The target is a histidine kinase from Pseudomonadota, possibly a single domain of it.

Target sequence: MNSMHSEVIEQASEAVLFADANEIIKIWNKKAELVFGYTSEEAIGRPLAIIIPDRFLSRHQDGYKGVMKTGVTAYDDEVLSVPAKRNDGSTISIEFSVSIIREKGEILGVLAIIRDTTGKWHKTKKT

Starting minibinder: SDEEEMMEDAKQEAFDKYRKLKRLLKENEGGDPELEKRLKAAISAVETAFWLALGIPIEKALQ

Structure prediction before any mutation:
């Protein structure tokens, strides 16, 4: 049971990560390793900050606290494109959707489904 | 820089989505309650994603 769920997440065709209410990474699938450059061993237990560009880090931390306090409705279709940082420090463009994960009313954290859109972003800028 | 341009693109995309969803919600006022529920959920999702990514509530950023 747990083994099958782990393999389904690991092999998902898009990057999957989960950070708890303290912003600590708890799930980091195979595609997340490819997109961001960190292995799951390197990422799990680390703050989500490792993928946030340095110039936005402070505001990201404030945003995360705010979201955890207010508890918002889960959603599935709306995505935003934003810059993110790889392990080598390079900037990528990602498109992500977010769900707030709850258990018995308690917020457990944020699930993000992520697609690397760096190539798409560069193509759009050519116009 | 690419980071700055990507961030500005993100803001503009989010503003466009947010304004469109708000408009649709207002147009559905008193209409289909299931559509109302879905529009409110979509608005909340944009607010959440924006706050997580950009660190400021979207309504404040629009001012």
């Amino acid at each position: 049971m747990n083994s099958m769920h782990s393999e389904v997440i690991e092999q998902a065709s898009e990057a999957v990560l989960f950070a708890d209410a303290n912003e600590i990474i708890k799930i980091w699938n195979k595609k997340a390793e490819l997109v961001f450059g960190y292995t799951s061993e390197e990422a799990i237990g680390r703050p989500l900050a490792i993928i946030i560009p340095d110039r936005f880090l402070s505001r990201h931390q404030d945003g995360y606290k705010g979201v955890m306090k207010t508890g918002v409705t889960a959603y599935d279709d709306e995505v935003l494109s934003v810059p993110a940082k790889r392990n080598d420090g390079s900037t990528i463009s990602i498109e992500f959707s977010v769900s707030i994960i709850r258990e018995k009313g308690e917020i457990l954290g944020v699930l993000a489904i992520i697609r690397d859109t760096t190539g798409k972003w560069h193509k759009t800028k050519k116009t | 820089s690419d980071e700055e341009e990507m961030m500005e693109d993100a803001k503009q995309e989010a503003f466009d989505k947010y304004r469109k969803l708000k408009r649709l919600l207002k147009e559905n006022e008193g209409g289909d309650p299931e559509l109302e529920k879905r529009l409110k959920a979509a608005i909340s999702a944009v607010e959440t994603a924006f706050w997580l990514a950009l660190g400021i509530p979207i309504e404040k950023a629009l001012q």

All structures and binding effects here are predictions, so experiments could tell a different story.

The first variant changes binder Asp2 to Glu and Trp51 to Tyr, and ranks about the same as the start. Either acid at position 2 rests against target Trp121. Tyrosine covers target Gly63, Gly66 and Val67 as tryptophan does, but no longer reaches Thr70. Glycines leave a flat patch on a helix, which probably suits either ring. The start remains the running best.

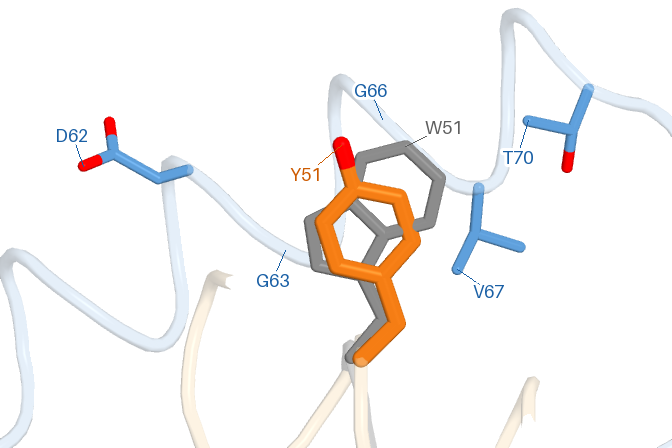
Trp51 to Tyr beside target Gly63, Gly66, Val67 and Thr70, with the old side chain gray, the new one orange and target residues blue. Here and below, any dashes link polar atoms that lie close in one sampled model; only those that persist from model to model count as bonds in the text.

Changing binder Ala14 to Val ranks far worse. Alanine sits against target Leu80, whereas valine leaves the binder without a reliable predicted placement. A branched side chain may be too bulky here, and valine also suits helices less well.

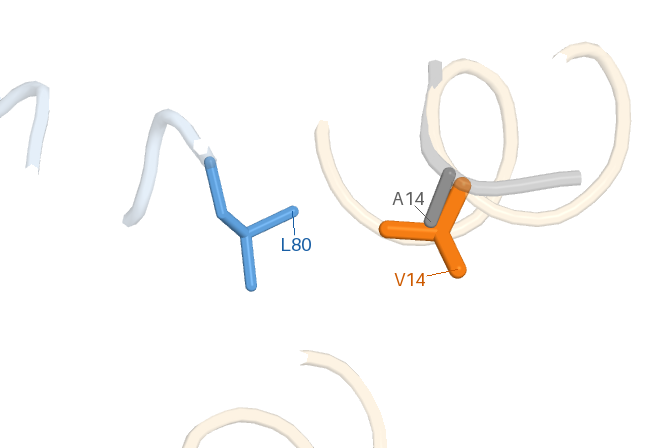
Ala14 to Val beside target Leu80.

Binder Ala53 to Tyr is computed to be favorable. Alanine touches only target Phe96, while tyrosine also reaches Ile52 and Val82 and hydrogen bonds to the backbone of Pro83. Its own backbone bonds to target His60. The ring appears to fill hydrophobic space that alanine leaves empty, and this variant becomes the running best.

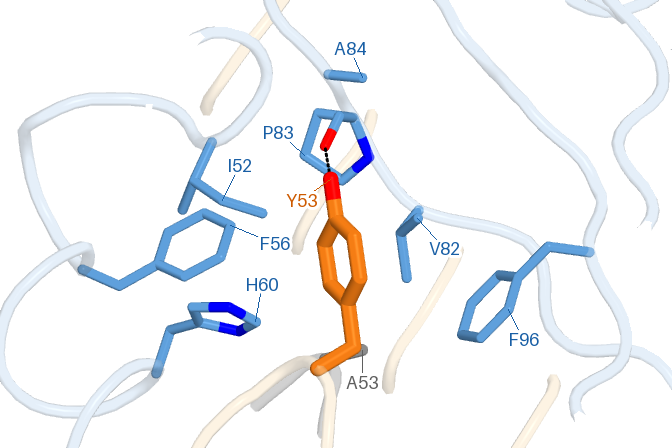
Ala53 to Tyr among target Ile52, His60, Val82, Pro83 and Phe96.

Pairing binder Tyr53 to Ile with Leu54 to Phe ranks far worse. Isoleucine meets target Leu80, Val82 and Phe96, but gives up Ile52 and the hydrogen bonds to His60 and Pro83. Position 54 only skims target Arg59 with either residue. Binder Ala49 also loses target Leu80 and Phe96, and the cost cannot be assigned to one change.

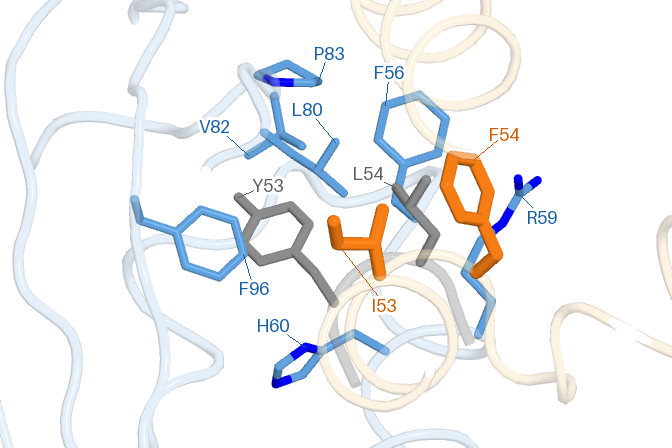
Tyr53 to Ile and Leu54 to Phe near target Arg59, Leu80, Val82 and Phe96.

Binder Phe50 to Met is computed to be strongly unfavorable. The ring lies against target Leu80, which methionine hardly reaches, and the salt bridge from binder Lys17 to target Glu78 disappears. A flexible chain may support this region less well than a rigid ring.

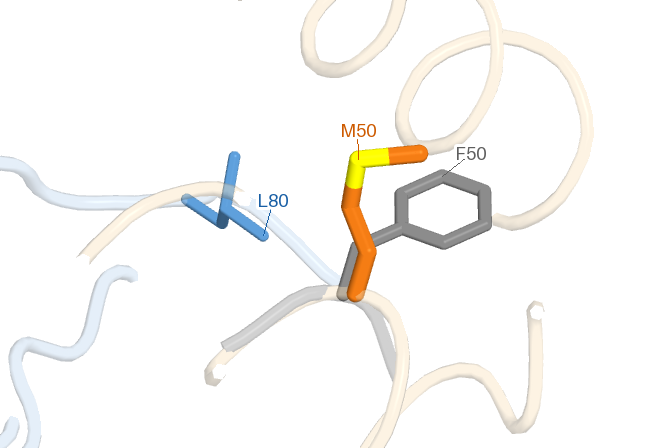
Phe50 to Met beside target Leu80.

With binder Leu52 to Tyr, the design ranks far worse. Leucine nestles against target Tyr64, Val67 and Val110 while its backbone hydrogen bonds to His60. Tyrosine yields no dependable model of the complex, perhaps because this hydrophobic site cannot take a longer side chain with a polar tip.

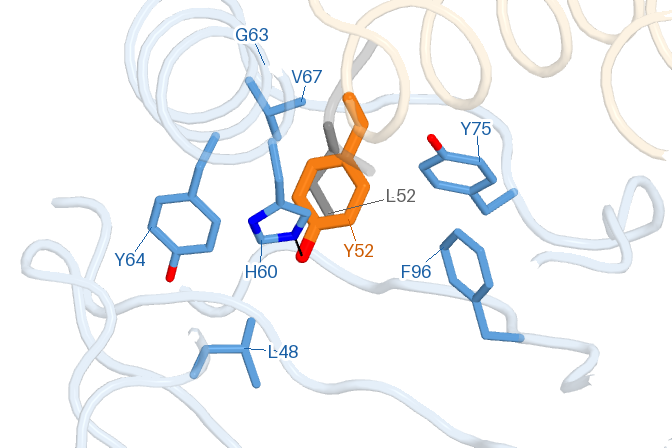
Leu52 to Tyr among target His60, Tyr64, Val67 and Phe96.

Combining binder Lys17 to Leu, Thr48 to Leu and Leu54 to Phe ranks much worse. Leu17 cannot reproduce lysine's salt bridge to target Glu78 or its hydrogen bond to the Val79 backbone. Leu48 trades a hydrogen bond with target Thr73 for nonpolar contact with Val98 and Ile100, while Phe54 stays peripheral. The lost polar bonds are a plausible cause, though no change is isolated.

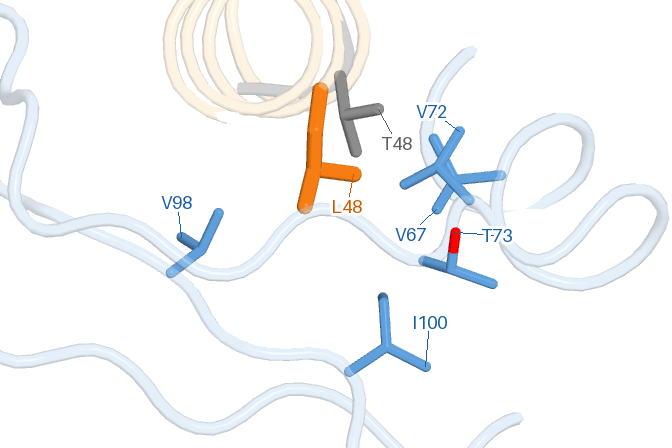
Thr48 to Leu near target Val67, Thr73, Val98 and Ile100.

Binder Met6 to Asn is computed to be highly unfavorable. Methionine stretches across target Pro83, Thr91, Ile92, Ser93 and Trp121, and with asparagine the binder's position becomes uncertain. A short, polar amide probably cannot cover that surface.

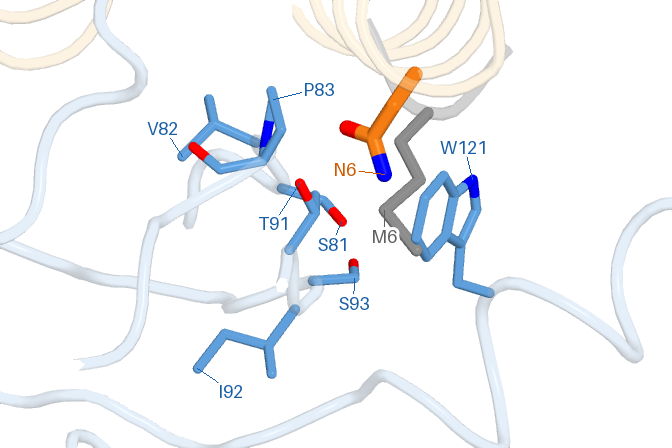
Met6 to Asn near target Pro83, Thr91, Ile92, Ser93 and Trp121.

The variant with binder Glu13 to Arg and Ile56 to Leu ranks far worse. In the running best, Glu13 hydrogen bonds to target Ser81, and Ile56, in a loop, leans on target Arg59. The variant gives no trustworthy arrangement to compare. Charge reversal is the more drastic change, but either could contribute.

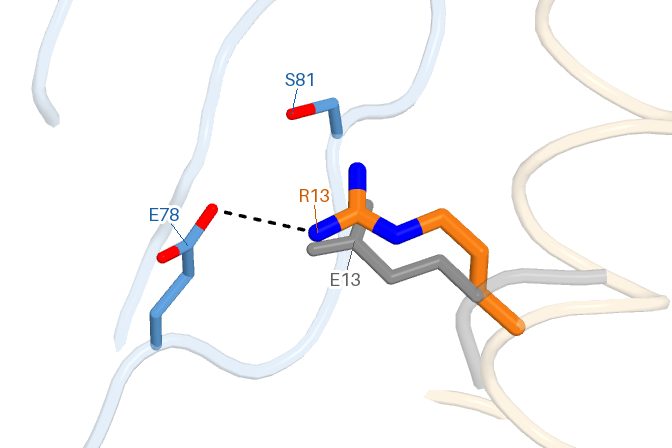
Glu13 to Arg near target Glu78 and Ser81.

Changing binder Leu54 to Lys is computed to be strongly unfavorable. Both side chains merely graze target Arg59, so direct contact explains little. However, binder Phe50 loses target Leu80, binder Trp51 loses target Gly63, and binder Tyr53 loses its bond to target His60. A positive charge near the arginine may unsettle this end of the binder's second helix.

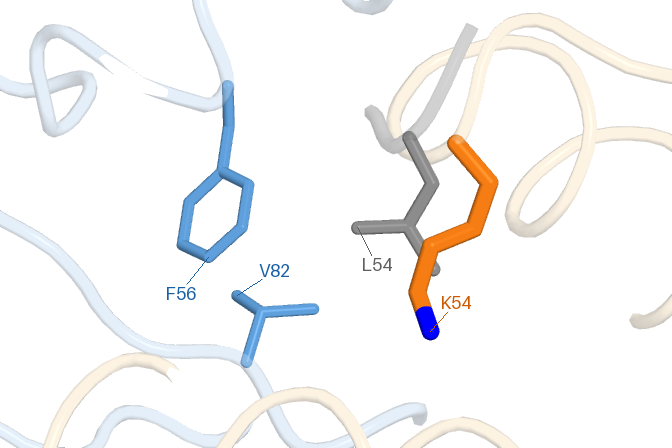
Leu54 to Lys near target Phe56 and Val82.

Together, binder Met6 to Glu and Ala45 to Leu rank far worse. Methionine spans the target surface around Pro83 and Trp121, and alanine abuts target Asp76. No convincing complex emerges after the changes. Burying a charge at position 6 could be costly, as could crowding the aspartate with leucine.

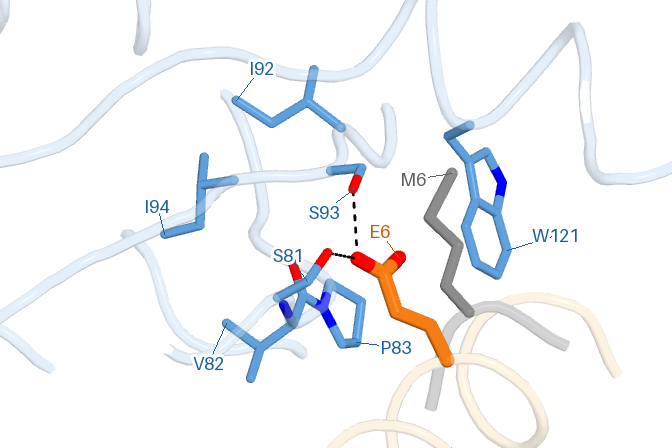
Met6 to Glu near target Pro83, Ile92, Ser93 and Trp121.

Binder Thr48 to Val with Ala49 to Met ranks better. Position 48 leaves target Val67 and its hydrogen bond with Thr73 for the nonpolar Val72, Ala74 and Ile100. Methionine keeps alanine's contacts with target Leu80 and Phe96 and extends to Glu78, Val79 and Val98. Fuller hydrophobic packing probably outweighs the lost bond, though the two contributions cannot be separated. Both changes join Tyr53 in the running best.

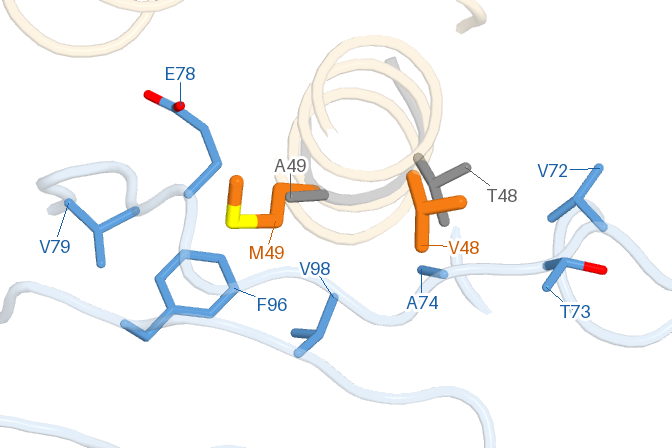
Thr48 to Val and Ala49 to Met among target Val72, Ala74, Val79, Phe96 and Val98.

Changing binder Asp2 to Trp, Glu13 to Gln and Leu52 to Thr is computed to be very unfavorable. Trp2 spreads beyond target Trp121 onto Thr91, Ile92, Ser93 and Thr118, while Gln13 loses the bond to the target's Ser81 backbone. Thr52 leaves target Tyr64, Val67 and Val110 for Arg59 and His60. The whole binder shifts, and its Glu3 loses a salt bridge to target Arg55. The added contact apparently cannot make up for the lost anchors.

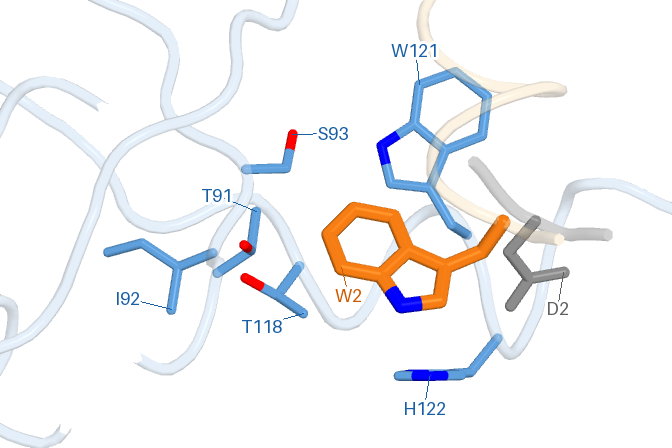
Asp2 to Trp near target Thr91, Ile92, Thr118 and Trp121, with the old binder overlaid on the new pose.

Binder Ala14 to Tyr ranks far worse. Alanine now only brushes target Leu80, whereas tyrosine contacts Val79 and Leu80 and hydrogen bonds to the Val79 backbone. Meanwhile, binder Glu13 loses target Leu80, and binder Glu3 and Glu5 lose contacts farther along the first helix. Taken with the valine result, this suggests that position 14 must stay small for the helix to sit well.

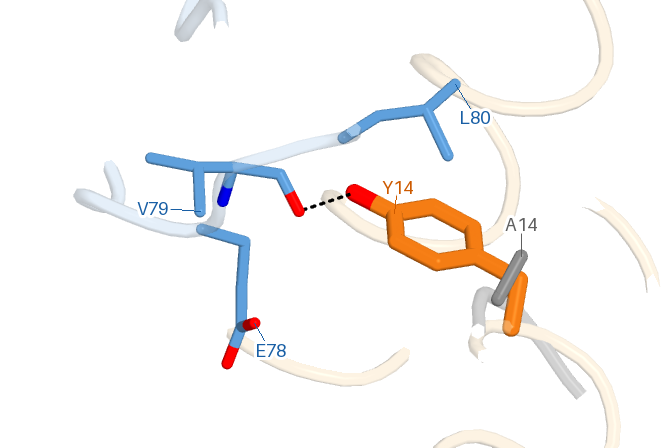
Ala14 to Tyr beside target Glu78, Val79 and Leu80.

The combination of binder Glu3 to Ala, Tyr53 to Val and Leu54 to Phe is computed to be favorable. Ala3 keeps target Phe56 but gives up Pro53, Thr91 and the Arg55 salt bridge. Val53 sits against target Val82 and Phe96, without tyrosine's bond to Pro83, and Phe54 scarcely meets target Arg59. Binder Val48 gains target Val67, but the contacts do not really explain the improvement, especially as the similar Ile53 and Phe54 pair fares poorly in an earlier background. All three changes enter the running best.

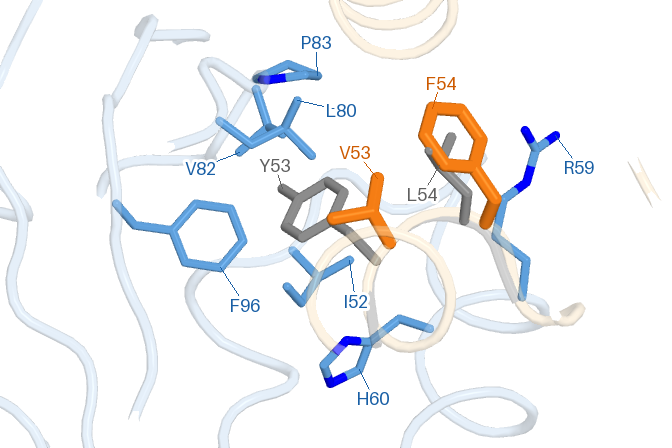
Tyr53 to Val and Leu54 to Phe near target Ile52, Arg59, Val82 and Phe96.

A variant carrying binder Ala3 to Trp, Lys17 to Asn and Trp51 to Lys ranks much worse. Trp3 adds contact with target Arg55 and Pro83, but the short, neutral Asn17 loses the bonds to target Glu78 and Val79. Lys51 still lies along the target's glycine patch, though it lacks a flat face and misses Thr70. Either loss could matter, and position 3 cannot be excluded.

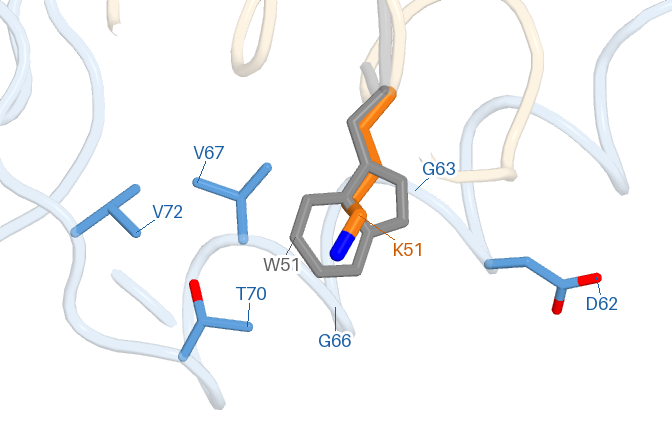
Trp51 to Lys beside target Gly63, Gly66, Val67 and Thr70.

Binder Ala3 to Tyr, Val48 to Phe and Leu52 to Val together rank far worse. Tyr3 covers more surface around target Phe56, and Phe48 exchanges target Val72 for Val110. Val52 keeps the backbone bond to target His60 but falls short of Tyr64 and Val67. That loss fits the other results at position 52, although the new rings may also contribute.

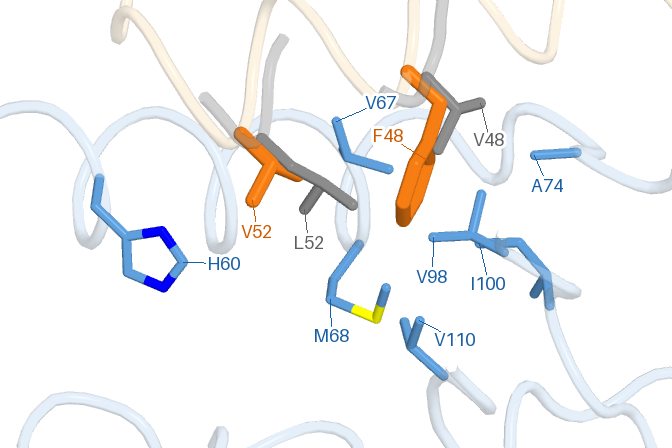
Val48 to Phe and Leu52 to Val among target His60, Val67, Val98, Ile100 and Val110.

Binder Met6 to His with Trp51 to Gly is computed to be unfavorable. Histidine keeps target Pro83 and Trp121 and hydrogen bonds to Ser93 and the Val82 backbone, but loses Thr91 and Ile92. Glycine leaves the target patch around Gly63 and Val67 almost bare and tends to destabilize helices. Binder Asp9 also loses its bonds to target Trp121 and Lys125. Either change could account for the drop.

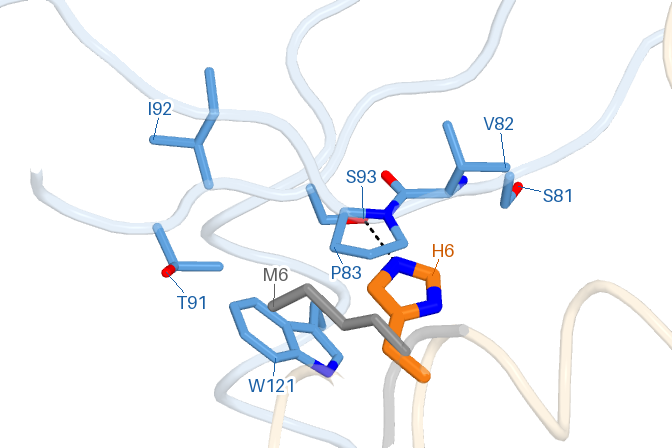
Met6 to His near target Val82, Pro83, Ser93 and Trp121.

The best design overall carries Glu3 to Ala, Thr48 to Val, Ala49 to Met, Ala53 to Val and Leu54 to Phe. It ranks far better than the start, and its interface is predicted with confidence.

Final sequence: SDAEEMMEDAKQEAFDKYRKLKRLLKENEGGDPELEKRLKAAISAVEVMFWLVFGIPIEKALQ

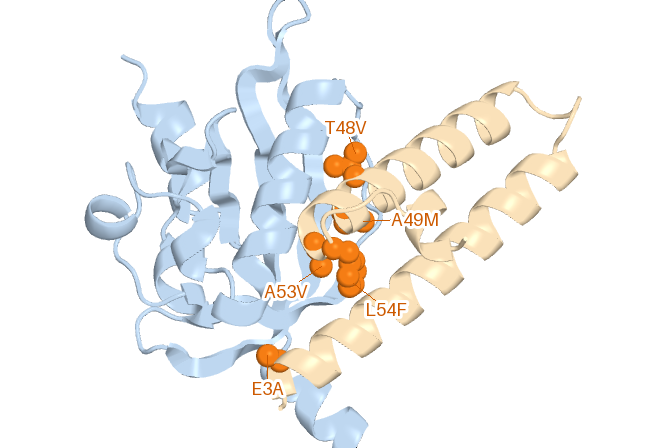
The final complex, with the target pale blue, the binder pale orange and side chains that differ from the start as orange spheres.

Against this target, the predictions favor a hydrophobic face on the binder's second helix. Binder Val48 and Met49 fill the surface around target Val72, Leu80, Phe96, Val98 and Ile100, and binder Leu52 fits against target Tyr64 and Val67. Position 51 suits an aromatic ring over the target's glycines. Position 53 suits a side chain that reaches target Val82, either tyrosine or, in the final combination, valine.

On the first helix, they favor Met6 between target Pro83 and Trp121, a small Ala14, and Glu13 and Lys17 as polar partners for the target stretch from Glu78 to Ser81. They argue against bulk at binder position 14, polar replacements for Met6, methionine at 50, lysine at 54, and replacing Leu52 or Lys17, though several of these changes appear only in combinations. Extra contact from a large side chain is no guarantee of better predicted binding when existing anchors are lost.